The binder covers an exposed patch of β-sheet on the Burkholderia molybdopterin synthase sulfur carrier subunit. Tyrosine and leucine side chains offer a nonpolar surface there, bordered by an aspartate-rich loop, a few basic residues and the C-terminal tail.

Target sequence: MTITVQIPTIMRSLTRDQKYVETDGQTVIEAIAHLERTYPGLQRRLVQSGQLHRFVNIYVNDDDIRFNGGLSARLRDGDTITILPAVAGG

Starting minibinder, 65 residues: DGRIYNLAYRETKRRYAGFRSPEAREKMMAALIELSEIATEDPEEREEYAEVILKHARKVAAKFQ

Co-folded model of the target and the binder:
């Protein structure tokens, strides 16, 4: 299973300056945990206390995970996770 | 500058005004907020994010047309 993760510019120092990195996992949170093993520091920027950090949004392909299970959103082979930084959490 | 961003914002706002379903309006409002909150100084990255948000908005519109 191969999942592609698009990394925003502000986090690329954590991924060796790569815009796209690969991971695996059956859910978004699992994919983030697996990616953390290769690129330490990513998880704390994306997840806080088991929830999506309030200054980021995540899409699986074209679907906002906030309306599709949050961090438990299911992944399929070939899916793309897009990490989108936001300035205002609300 | 930001032609895709401007298209995404205008299309999302137009579709928001046309929905009567509370669920559809909630999703479209979230998209409008997200477009206004894109946090990048890279113009290409901002346009890529706007395109993703626009595609989501189109899917919502298709479900609740």

The binder meets this surface with helix 2, helix 3 and the loop between them. All structures and binding changes here are computed from predicted interfaces, and none is measured. Each variant is compared with the parent, the best design so far.

The K55E variant is predicted to reduce affinity sharply. Lys55, on binder helix 3, rests against target Asp62, and with glutamate there the binder has no reliable modelled position. A negative charge facing the acidic loop is probably repelled, so the parent stays.

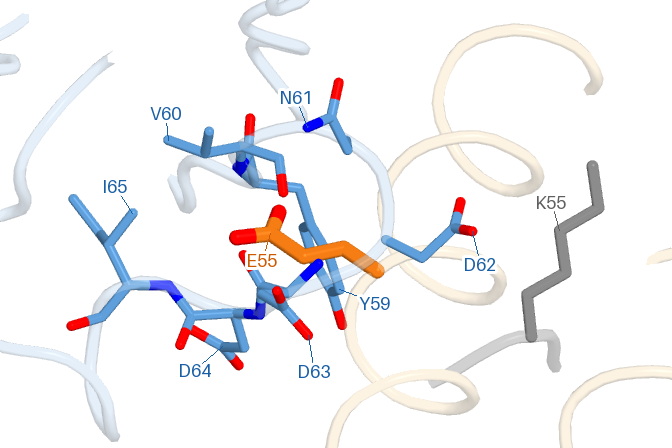
K55E overlaid on the parent's pose, with the old side chain gray, the new one orange and target residues, including Asp62 to Asp64, blue. The close-ups each come from a single predicted structure, whose polar contacts are dashed; the text counts only contacts that most of the models share.

With E48P/K55S, predicted binding suffers greatly. Glu48, also on helix 3, normally hydrogen-bonds to target Gln6 and forms a salt bridge with target Lys19. The variant finds no convincing pose. Proline may distort the helix, while serine removes a positive charge beside the acidic loop, but their effects cannot be separated.

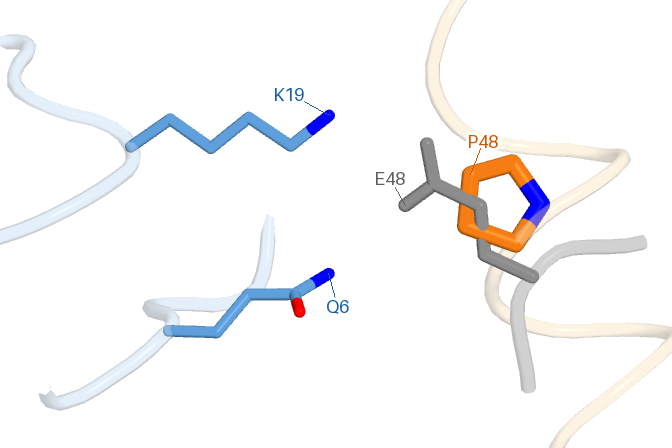
E48P beside target Gln6 and Lys19.

The E37F variant probably binds less strongly, according to the model. Glu37, at the end of binder helix 2, makes a backbone hydrogen bond with target Val87. Phenylalanine could in principle make that bond too, so the known contact does not explain why the docking becomes uncertain.

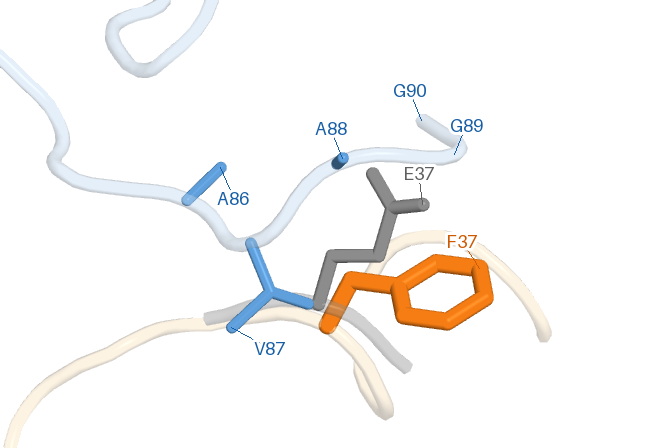
E37F near the target's tail, Ala86 to Gly90.

A39V appears inconsequential for predicted binding. In the binder's connecting loop, valine keeps alanine's backbone hydrogen bond to target Pro85 and its packing along Pro85 to Val87. Helix 2 loses some packing against target Phe67 and Asn57 at no evident net cost. The mutation is not kept.

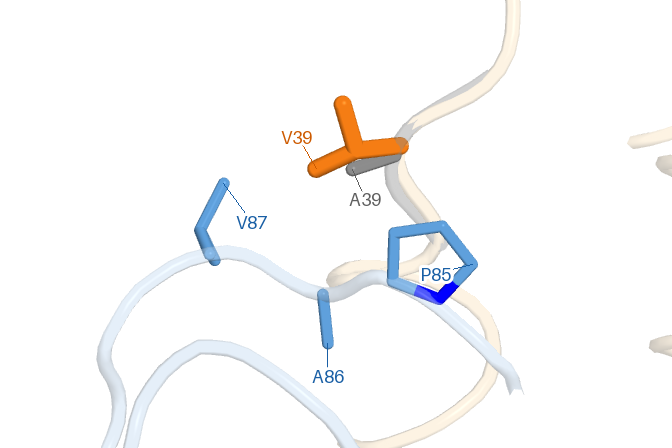
A39V with target Pro85, Ala86 and Val87.

G2S/Y16F/E45T is computed to be highly unfavorable for binding, and no dependable complex emerges. Binder Gly2, near the N-terminus, and Tyr16, in helix 1, have no persistent target contact. Glu45, on helix 3, lies against target Pro8, hydrogen-bonds to the backbone and side chain of Thr9, and pairs with Arg12. Its replacement by a short, neutral threonine is the likeliest cause.

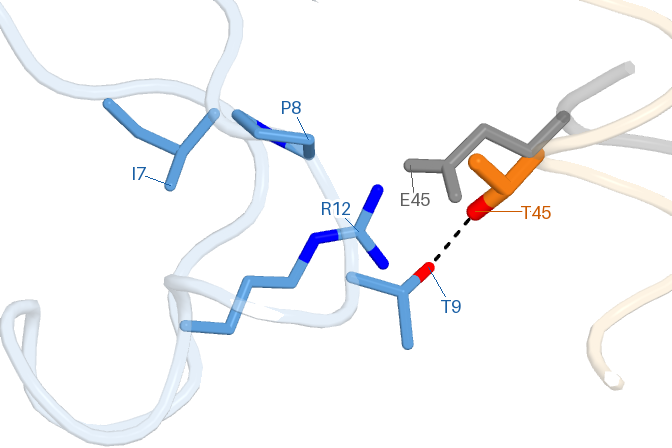
E45T among target Pro8, Thr9 and Arg12.

The L7R/Y49N/H56R variant brings a large drop in modelled affinity and leaves the binding mode unresolved. Binder Leu7, in helix 1, is outside the interface. On helix 3, Tyr49 covers target Thr82, Leu84 and Pro85 and hydrogen-bonds to the Ile83 backbone, while binder His56 leans on target Tyr59. Replacing both rings plausibly strips packing from the sheet.

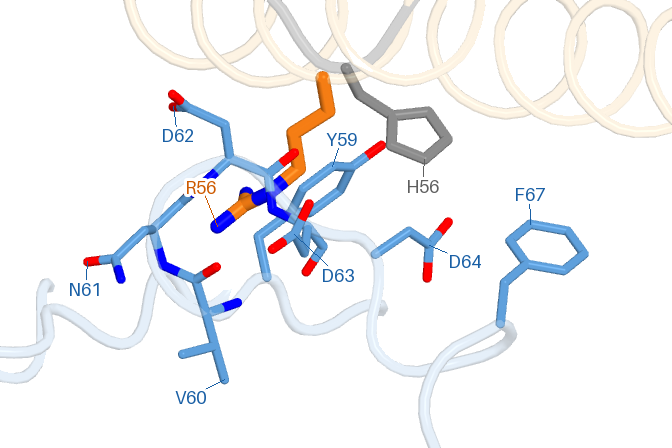
H56R overlaid on the parent's pose, near target Tyr59, Asp62 to Asp64 and Phe67.

As for P43E/Y49N, computed binding suffers. Binder Pro43, early in helix 3, has no lasting target contact, so suspicion for the poorly defined complex again falls on position 49. Asparagine is probably too small and polar to replace the tyrosine ring, although this pair does not isolate it.

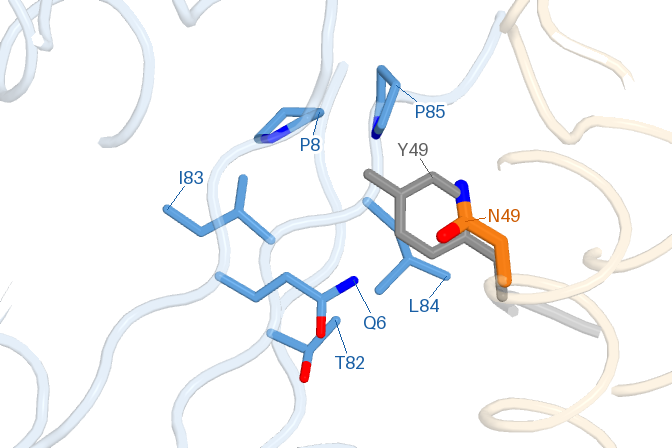
Y49N facing target Thr82 to Pro85.

The E45A variant is expected to bind far less strongly. Alanine can make neither the side-chain hydrogen bonds to target Thr9 nor the salt bridge to Arg12, and the binder can no longer be placed with confidence. This single mutation shows that the predicted interface depends on the Glu45 side chain itself.

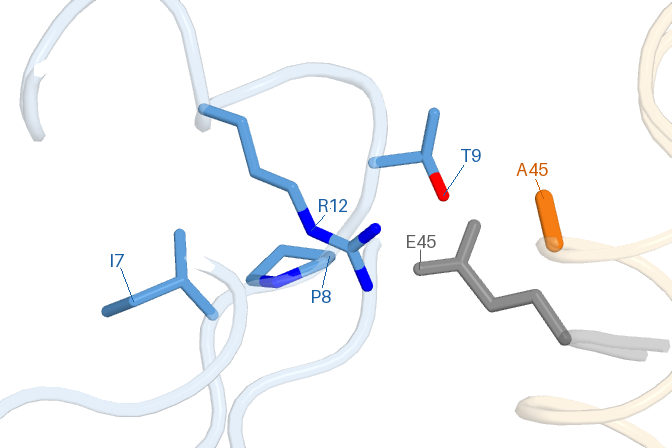
E45A with target Pro8, Thr9 and Arg12.

E37Y/E48T appears detrimental to modelled binding, with no settled pose. Threonine at binder position 48 lacks the charge to pair with target Lys19 and may be too short to reach Gln6. However, an aromatic residue at binder position 37 has already fared poorly alone, so either mutation could be responsible. The starting design is still the parent.

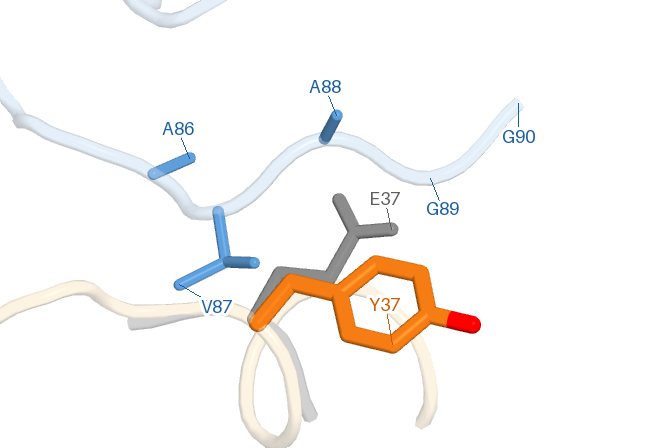
E37Y alongside target Ala86 to Gly90.

K27R is predicted to be highly favorable for binding. On binder helix 2, arginine lies against target Phe67 just as lysine does, and elsewhere binder His56 gains a hydrogen bond to the backbone of target Asp62. The flat guanidinium group may suit an aromatic ring better than lysine's amine, although the contacts change little for so large a gain. This variant becomes the parent.

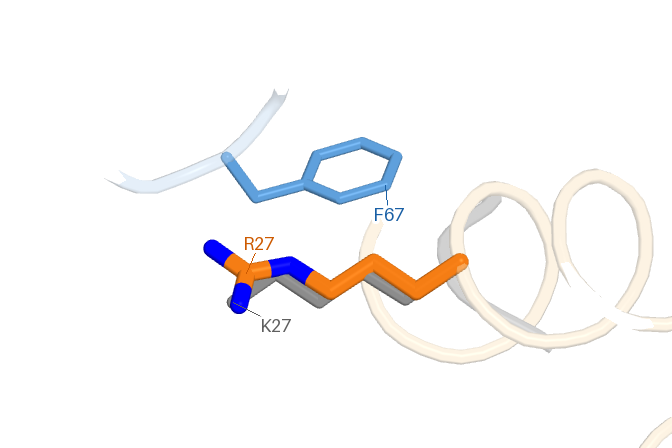
K27R next to target Phe67.

The A39Y/E45T/Y49M variant lowers computed affinity steeply and yields no trustworthy pose. It puts a bulky ring where the binder loop meets target Pro85 to Val87, removes the carboxylate that holds target Thr9 and Arg12, and gives up the hydroxyl bonded to target Ile83. Any of these could contribute, and none is kept.

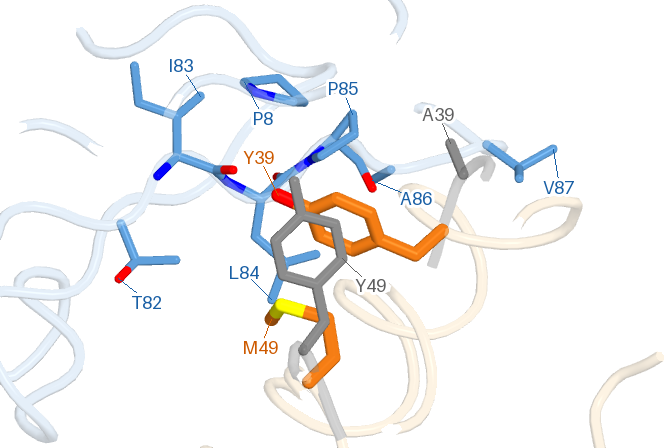
Y49M and A39Y overlaid on the parent's pose, along target Thr82 to Val87.

With T12I/E34S, predicted binding improves. Glu34, on binder helix 2, packs against the sheet, hydrogen-bonds to target Asn57 and Tyr59 and forms a salt bridge with Arg66, but it also sits close to the target's negative Asp64. Serine makes only a hydrogen bond to Arg66. Binder Ile53 now touches target Tyr59, while binder Glu37 stops packing against target Ala88. Relief of charge repulsion may outweigh the lost contacts, though Ile12, off the interface in helix 1, could help the fold. Both mutations enter the parent.

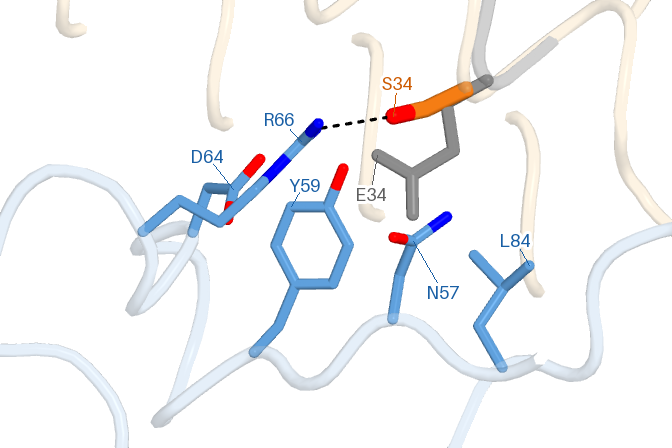
E34S amid target Asn57, Tyr59, Asp64, Arg66 and Leu84.

The E45F variant probably binds much less strongly, by the model's estimate. Phenylalanine rests against target Lys19 and abandons glutamate's contacts with Pro8, Thr9 and Arg12. Binder Asp42 picks up a hydrogen bond to Thr9, but contacts with target Ala86 and Asp64 are lost elsewhere. A nonpolar ring seems a poor substitute at this polar site, and the parent is unchanged.

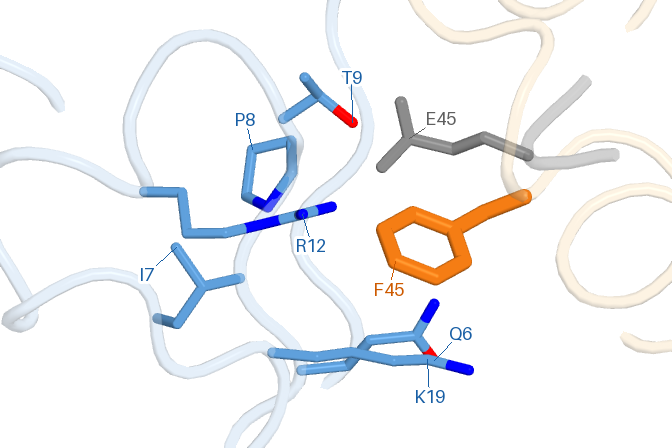
E45F with target Pro8, Thr9, Arg12 and Lys19.

L7E/P43E appears to make no real difference to computed binding. Neither binder position engages the target steadily, before or after, and the pair is not carried forward. Tolerance of P43E here strengthens the inference that Y49N accounts for the loss in P43E/Y49N.

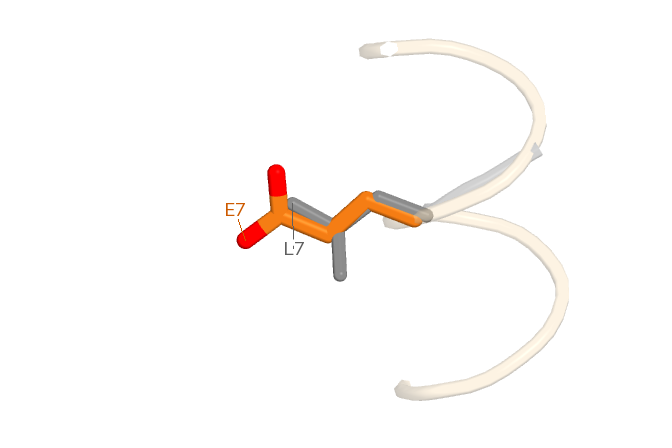
L7E, with no target residue near enough to be drawn.

R14E/M28L/S34N is favorable for binding in the prediction. Where binder Ser34 reaches only target Arg66, asparagine hydrogen-bonds to Asn57, Tyr59, Asp64 and Arg66. A neutral amide both donates and accepts hydrogen bonds, which should suit a site of mixed charge. Binder positions 14, in helix 1, and 28, in helix 2, remain without stable target contacts, but indirect effects cannot be excluded. All three mutations pass into the parent.

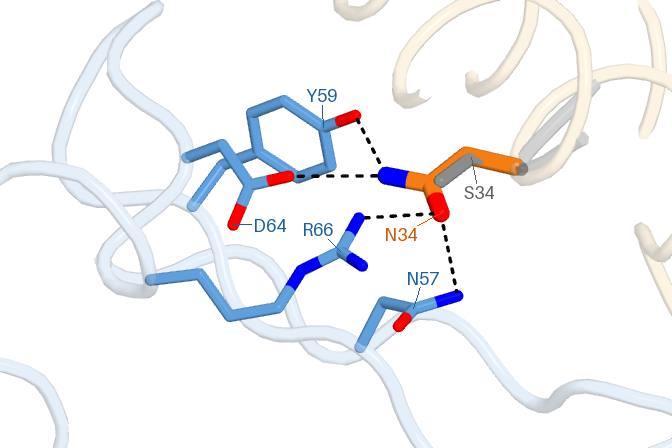
S34N among target Asn57, Tyr59, Asp64 and Arg66.

The R27H/N34E variant is modelled as a strongly affinity-reducing change. Binder His27 still touches target Phe67, but it is shorter than arginine and mostly uncharged. Binder Glu34 bonds to target Asn57 and Tyr59 and restores the Arg66 salt bridge, yet trades the hydrogen bond to Asp64 for a like-charge encounter. Some packing against target Leu84, Tyr59 and Asp63 also disappears elsewhere. Either mutation may be costly, and the parent stands.

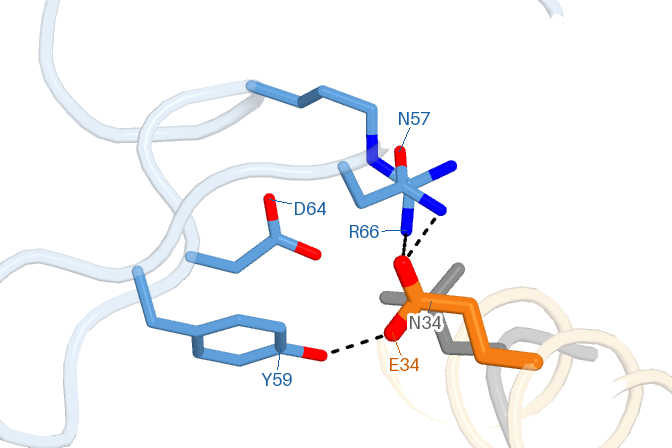
N34E beside target Asn57, Tyr59, Asp64 and Arg66.

The best design overall carries T12I/R14E/K27R/M28L/E34N relative to the start. It is predicted to bind far better, with a confidently modelled interface.

Final sequence: DGRIYNLAYREIKERYAGFRSPEARERLMAALINLSEIATEDPEEREEYAEVILKHARKVAAKFQ

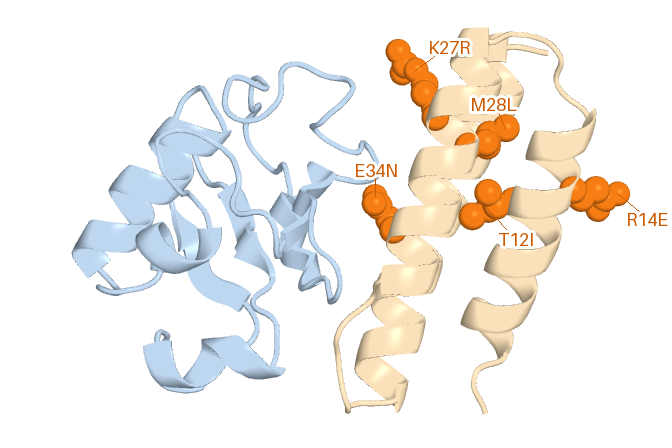
The whole final complex, with the target pale blue, the binder pale orange and side chains that differ from the start as orange spheres.

Against this target, the predictions favor a binder whose helix 3 presents glutamate at position 45 to target Thr9 and Arg12, and lysine at 55 to the acidic loop. On helix 2 they favor arginine at 27, against target Phe67. With less certainty, because the mutations come in groups, they favor binder Tyr49 and His56 over the sheet, Glu48 beside target Lys19, and a neutral hydrogen-bonding residue at 34, preferably asparagine. Binder positions 37 and 39 hold the target's C-terminal stretch through their backbones, and either alanine or valine serves at 39. The predictions argue against aromatic residues at 37, against trading the carboxylate at 45 for a small or nonpolar side chain, and against negative charge at 55 or, probably, 34, where it faces the target's aspartates.